Biochemist: The target is 2-aminomuconate deaminase from Pseudomonas: MKNDPIQRCFSAAKWEKAGGYCRALRAGNIIVTSGTVAFDEDGNPYAPNDVYLQTRRCLEIIEAALQQLGTDRTRIIATRMYTTNVNWWPEIAKAHKAFFDGCEPTTMLLGVCALIGPEYLVEIEAQAQAATP

The starting design is a nanobody: QVKLQQSGGGLVQPGGSLRLSCAASESISSFDRAGWYRQAPGNQRELVATILDDDITSYADSVKGRFTISRDNAKNTVYLQMNNLEPGDTAVYYCNLIEHRKYGPDKIYWGQGTQVTVSS

A model of the two together, with the target as the first chain:
Amino acid sequence: MKNDPIQRCFSAAKWEKAGGYCRALRAGNIIVTSGTVAFDEDGNPYAPNDVYLQTRRCLEIIEAALQQLGTDRTRIIATRMYTTNVNWWPEIAKAHKAFFDGCEPTTMLLGVCALIGPEYLVEIEAQAQAATP
Amino acid sequence: QVKLQQSGGGLVQPGGSLRLSCAASESISSFDRAGWYRQAPGNQRELVATILDDDITSYADSVKGRFTISRDNAKNTVYLQMNNLEPGDTAVYYCNLIEHRKYGPDKIYWGQGTQVTVSS
Repeated sequence: MKNDPIQRCFSAAKWEKAGGYCRALRAGNIIVTSGTVAFDEDGNPYAPNDVYLQTRRCLEIIEAALQQLGTDRTRIIATRMYTTNVNWWPEIAKAHKAFFDGCEPTTMLLGVCALIGPEYLVEIEAQAQAATP
Repeated sequence: QVKLQQSGGGLVQPGGSLRLSCAASESISSFDRAGWYRQAPGNQRELVATILDDDITSYADSVKGRFTISRDNAKNTVYLQMNNLEPGDTAVYYCNLIEHRKYGPDKIYWGQGTQVTVSS
């Protein structure tokens, strides 16, 4: 039985250290991400009133983490998206489509009462399957 | 590189109307989204209205029913029709276009800003 090492990557978000979690984790060829909200390079809220830009930013943060772990958006098999207002679905879906055109994952969009801060309009988690070496 | 040239602002009395224009140096029909933001002194820039490439629109609650975003692909221009203006609408208004990029971050182009002043 092969030993499948665990690899982790971290981002600029300070709460990863405070909360004891990573941005993404690779176990063999399976990669999962933590729930990701839109933060800028300094870890501050990005585009607080713009769910399209936040959706794109969440996905960009996720892809940057996948790239540190040896893959990219083409290997994402599922996204799960959580929003504080499901009526924003056209903006969220457009951003998701633009990001995944040609490599569409499975997906889900749910409404939730709140995210970790009022500035955050959407949170995304993803799962990827990297190619076998 | 896309350049955005804004026009149409100015001084208006409460209850009045203005139409903002945002002309792009290239075709706008291929961009994912056009939008209008505004920023009053001392405040963060806030999203006012958006229009997607399939013409679905969205508005901030504070402007619903009073503002209308539209575009004319033949003129490469995005518009914001602002009716029943209130003093609280006083701000610098910025248009933007979002270019889809298959790889890397989306590219966002901003107009130079147009002052709208609603005086009592």

Numbering each chain sequentially, rather than by an antibody scheme, how does the binder sit?

Structural biologist: All structures and binding outcomes here are computed predictions, not assay measurements. The binder covers a patch of helices and loops. Its Arg33 pairs with target Asp50 and Glu91, its Asp53 with target Lys94, and its Asp106 with target Arg56. Its Ile98 rests against target Tyr52 and Leu53.

Biochemist: With that as the working design, what does p.Asp106Lys/p.Ile108Arg in CDR3 do?

Structural biologist: Predicted binding is greatly reduced. The mutant has no reliable placement. Lysine puts positive charge where aspartate paired with target Arg56, and arginine replaces a hydrophobic contact with target Leu53. Either could be responsible.

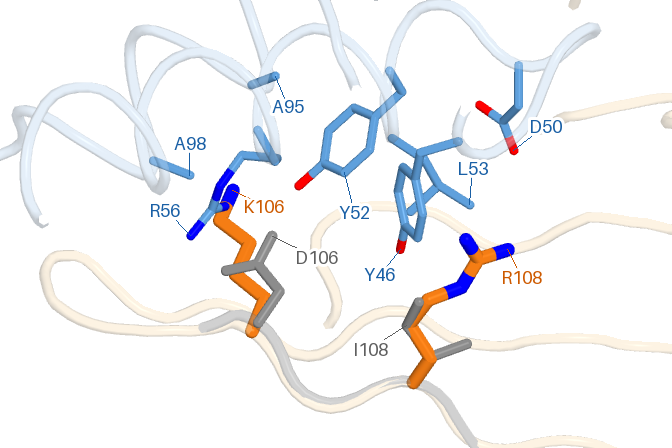
Mutant p.Asp106Lys/p.Ile108Arg is overlaid on the earlier pose near target Leu53 and Arg56, with old side chains gray, new ones orange and target residues blue. Here and below, any dashes link polar atoms that lie close in one sampled model; the discussion ignores those that don't recur across predictions.

Biochemist: What about p.Ile56Arg/p.Tyr103Phe?

Structural biologist: Predicted binding is essentially unchanged. In CDR2, arginine keeps isoleucine's contact with target Pro90 and adds neighboring Trp89. In CDR3, phenylalanine lies against target Arg73, which tyrosine only grazes. The extra packing brings no evident benefit, so the working design stays.

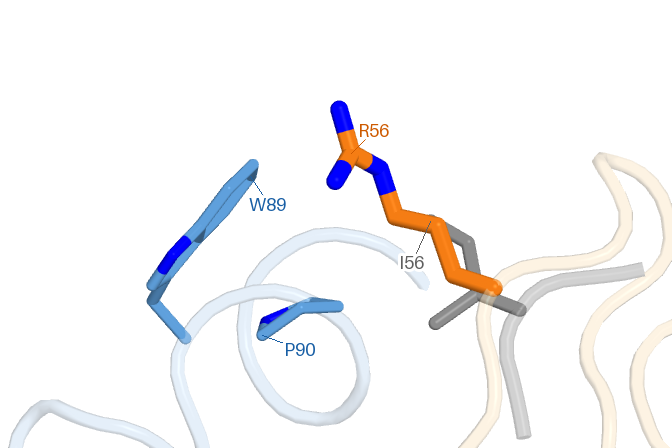
Mutation p.Ile56Arg is shown with target Trp89 and Pro90.

Biochemist: And p.Ile98Arg/p.Gly104Ser, in CDR3?

Structural biologist: This sharply reduces predicted binding, leaving no dependable pose. A charge probably suits target Tyr52 and Leu53 less well than isoleucine does, though replacing the flexible glycine near target Arg73 may also matter.

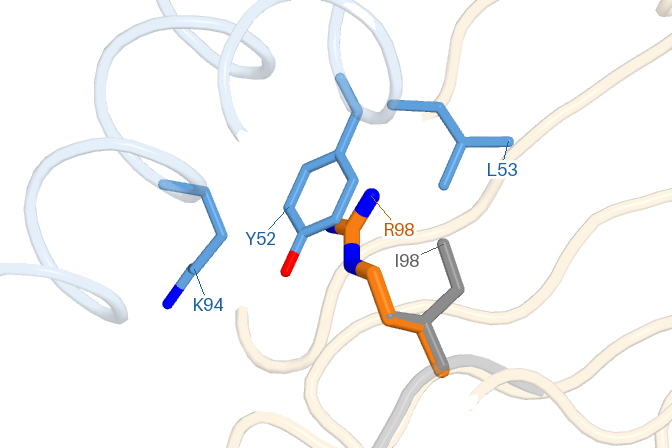
Mutation p.Ile98Arg is overlaid on the earlier pose beside target Tyr52 and Leu53.

Biochemist: How does p.His100Ser fare?

Structural biologist: Predicted binding is improved, and this becomes the working design. The CDR3 histidine touches target Ala98 and hydrogen-bonds to its backbone, whereas serine bonds to target Tyr52. A small polar side chain may fit this spot more comfortably.

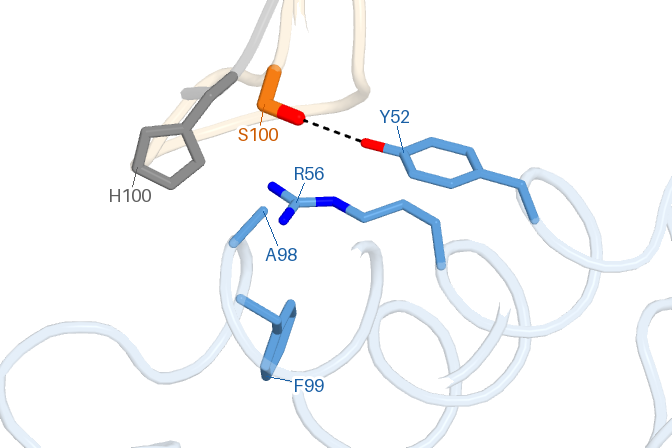
Mutation p.His100Ser appears among target Tyr52, Arg56 and Ala98.

Biochemist: Further along that loop, what does p.Lys102Met do?

Structural biologist: It reduces predicted binding. Both residues hydrogen-bond to target Arg73 through their own backbone, but binder Asp32 loses its bond to target Tyr52. The cost may therefore be indirect.

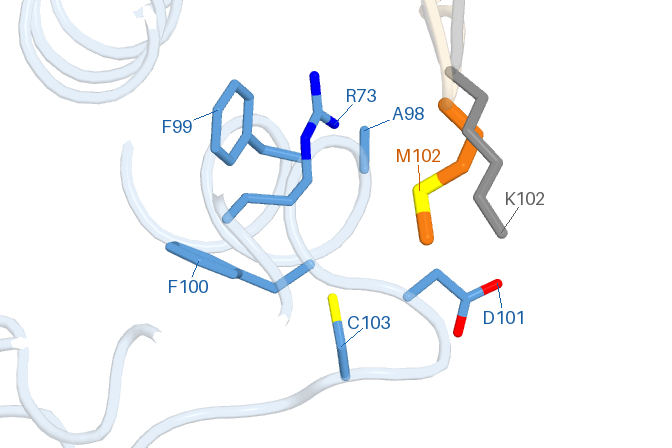
Mutation p.Lys102Met is shown near target Arg73 and Asp101.

Biochemist: What happens with p.Arg33Asp/p.Ile98Leu?

Structural biologist: Predicted binding is much reduced, and the pose becomes uncertain. In CDR1, aspartate would face target Asp50 and Glu91, probably turning arginine's salt bridges into repulsion. Leucine also alters the shape offered to target Tyr52 and Leu53, so the effects cannot be separated.

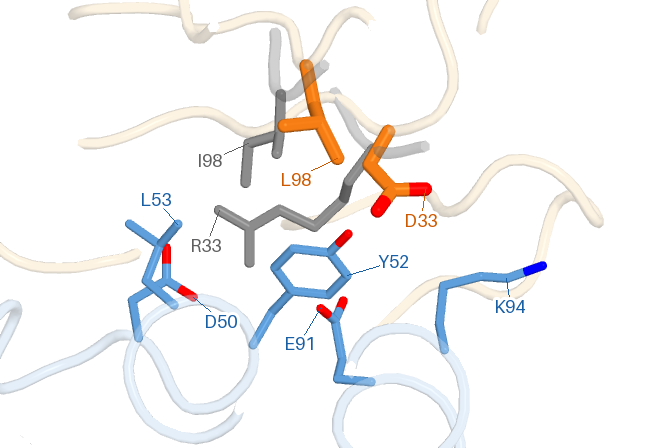
Mutant p.Arg33Asp/p.Ile98Leu is overlaid on the earlier pose near target Asp50, Tyr52, Leu53 and Glu91.

Biochemist: And p.Asp32Glu/p.Asp54Tyr, in CDR1 and CDR2?

Structural biologist: Here predicted binding is reduced. Binder position 32 trades its hydrogen bond with target Tyr52 for a salt bridge with target Lys94. Binder Asp54 skims that lysine, while its replacement finds no lasting partner. Binder Ser100 also loses its bond to target Tyr52, and these losses may outweigh the new bridge.

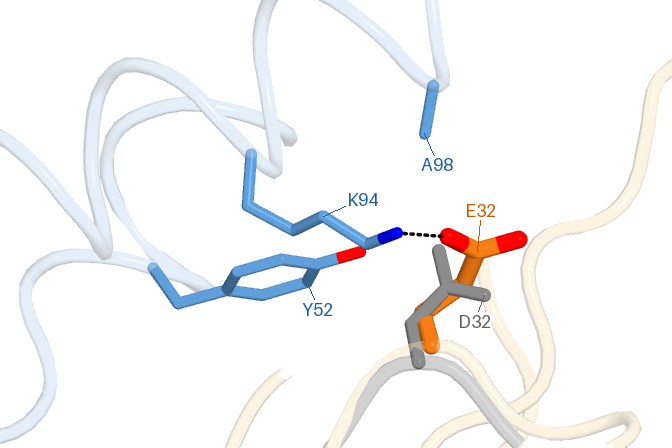
Mutation p.Asp32Glu appears with target Tyr52, Lys94 and Ala98.

Biochemist: What about p.Asp32Ile/p.Arg101Gly?

Structural biologist: Predicted binding is improved, and both mutations join the working design. Isoleucine gives up the hydrogen bond but nestles against target Tyr52 and Lys94, plausibly suiting the ring and lysine's hydrocarbon stem. Glycine keeps arginine's backbone bond to target Arg56. Binder Asp54 gains a salt bridge with target Lys94, and binder Asp106 bonds to target Tyr52 as binder Arg33 and Ser100 leave it. Neither mutation can be credited alone.

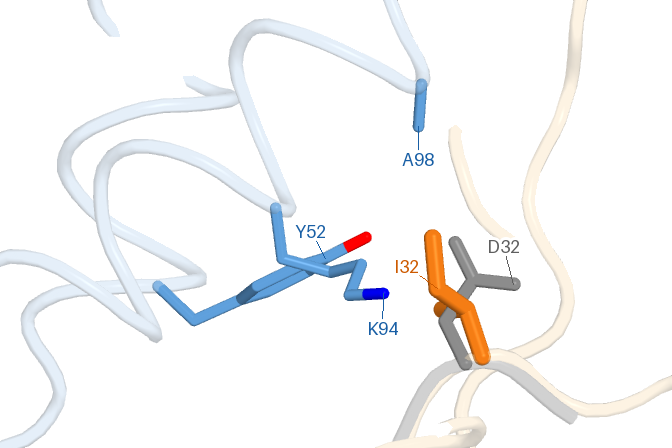
Mutation p.Asp32Ile appears with target Tyr52, Lys94 and Ala98.

Biochemist: How does p.Asp53Glu/p.Asp54Glu compare?

Structural biologist: It reduces predicted binding. Both longer acids keep the salt bridges to target Lys94 and add packing against it, so the contacts do not explain the decline.

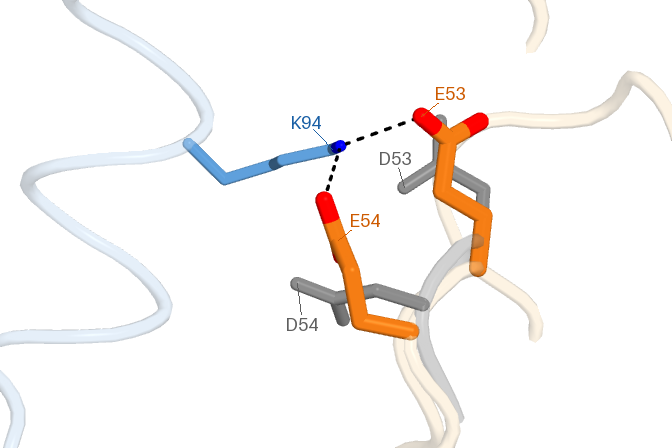
Mutant p.Asp53Glu/p.Asp54Glu is shown beside target Lys94.

Biochemist: What does p.Glu99Trp/p.Gly104Lys do in CDR3?

Structural biologist: It improves predicted binding, so both are carried forward. Binder position 99 has no stable target contact before or after, and position 104 keeps its backbone bond to target Arg56. Binder Ser100 takes over from Gly101 in bonding to that arginine, and binder Tyr103 settles against target Arg73 and Cys103. This suggests the loop adjusts, through either mutation or both.

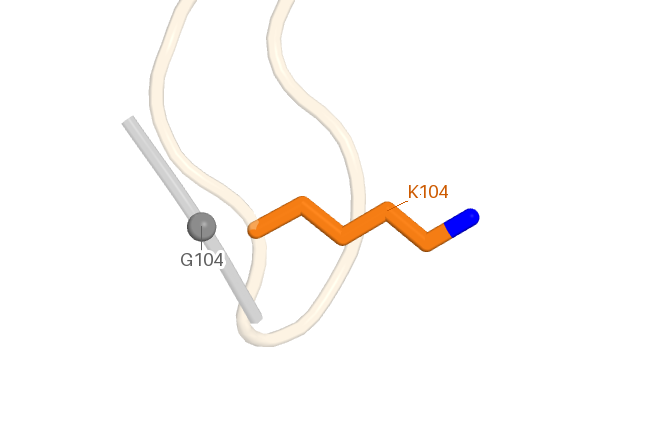
Mutation p.Gly104Lys is shown with no target residue close enough to draw.

Biochemist: And p.Asp54Glu/p.Lys102Glu?

Structural biologist: Predicted binding is greatly reduced. Binder position 54 still pairs with target Lys94, although binder Ile32 loses contact with that lysine. Binder position 102 still just brushes target Asp101, but now with like charge. Repulsion might contribute, though such modest contact changes hardly explain so large a drop.

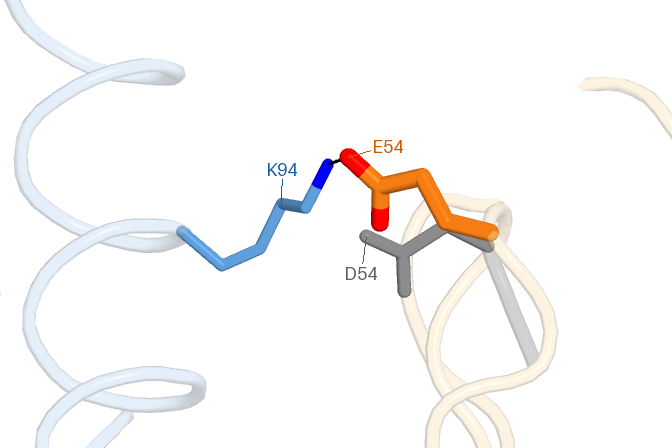
Mutation p.Asp54Glu is shown beside target Lys94.

Biochemist: What happens with p.Leu52Tyr/p.Lys102Gly?

Structural biologist: Predicted binding is strongly reduced. The CDR2 leucine lies against target Pro90, Glu91 and Lys94. Tyrosine leaves the proline, reaches target Tyr52 and hydrogen-bonds to target Glu91. Binder Arg33 and Thr50 lose their bonds to that glutamate, and binder Ile56 loses the proline, suggesting the ring displaces its neighbors. Glycine gains a backbone bond to target Arg73 but could loosen CDR3.

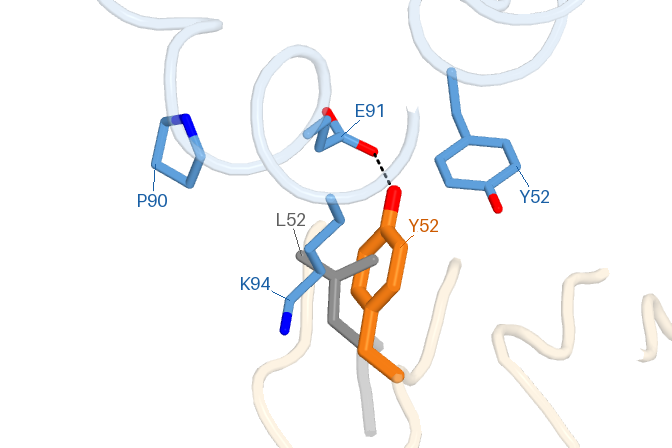
Mutation p.Leu52Tyr appears among target Tyr52, Pro90, Glu91 and Lys94.

Biochemist: How about p.Ile98Trp?

Structural biologist: This one mutation greatly reduces predicted binding, and no trustworthy pose emerges. Tryptophan is probably too bulky for the space isoleucine fills against target Tyr52 and Leu53.

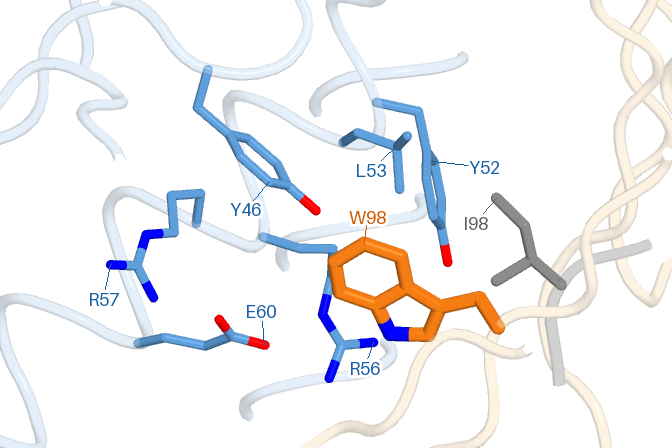
Mutation p.Ile98Trp is shown near target Tyr52, Leu53 and Arg56.

Biochemist: And p.Ser100Pro/p.Asp106Glu?

Structural biologist: Predicted binding is reduced. Proline, lacking serine's hydroxyl, loses the bond to target Arg56. Glutamate keeps the salt bridge to that arginine but drops aspartate's bond to target Tyr52. Some packing on target Asp50, Leu53 and Arg73 also goes, hinting at a wider shift.

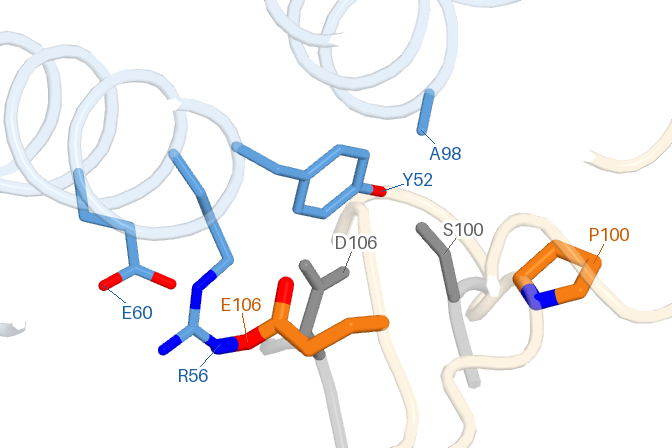
Mutant p.Ser100Pro/p.Asp106Glu appears with target Tyr52, Arg56, Glu60 and Ala98.

Biochemist: What does p.Asp55Gly do?

Structural biologist: It leaves predicted binding about unchanged and is not kept. Neither residue at this CDR2 position steadily touches the target, which probably explains the tolerance.

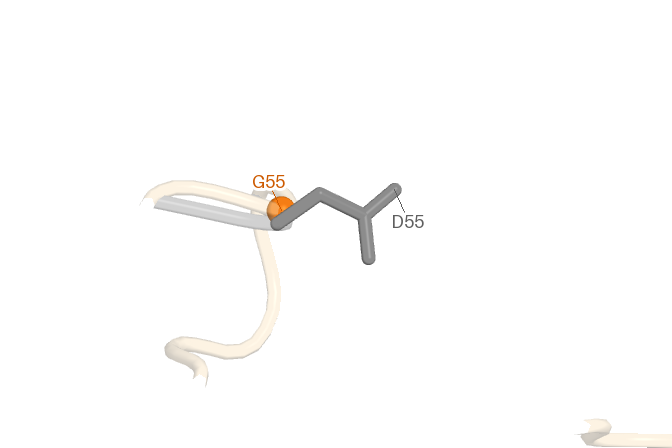
Mutation p.Asp55Gly is shown with no target residue close enough to draw.

Biochemist: Which design is best overall?

Structural biologist: The one carrying p.Asp32Ile/p.Glu99Trp/p.His100Ser/p.Arg101Gly/p.Gly104Lys. Its predicted binding is greatly improved over the start, and its interface is confidently modelled.

Its sequence is: QVKLQQSGGGLVQPGGSLRLSCAASESISSFIRAGWYRQAPGNQRELVATILDDDITSYADSVKGRFTISRDNAKNTVYLQMNNLEPGDTAVYYCNLIWSGKYKPDKIYWGQGTQVTVSS

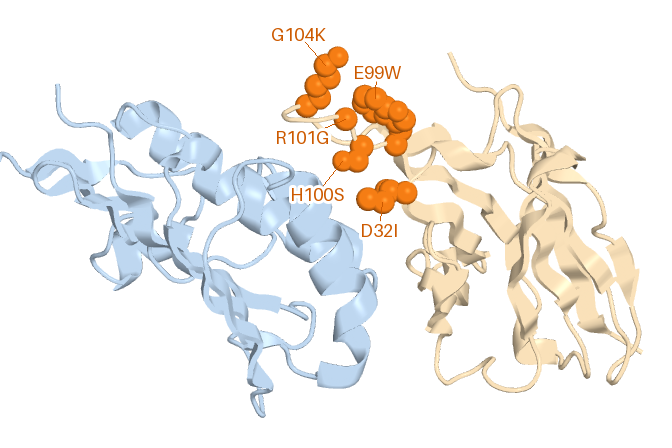
The final complex shows the target in pale blue and the binder in pale orange, with side chains that differ from the start as orange spheres.

Biochemist: So what does this target want from a binder?

Structural biologist: The predictions favor medium-sized hydrophobic side chains amid matched charges. Binder Ile32, Leu52, Ile98 and Ile108 cover target Tyr52, Leu53, Pro90 and Lys94, while framework Tyr37 and Leu47 meet target Asp50. Binder Arg33 supplies positive charge for target Asp50 and Glu91. Short acids suit binder positions 53 and 54, facing target Lys94, and position 106, facing target Arg56. Small, polar serine is preferred to histidine at binder position 100.

On the binder, the predictions disfavor tryptophan at 98 and methionine in place of Lys102. Reversed charges at 33, 102 or 106, arginine at 98 or 108, tyrosine at 52 and lengthened acids also look worth avoiding, though that evidence comes only from paired mutations.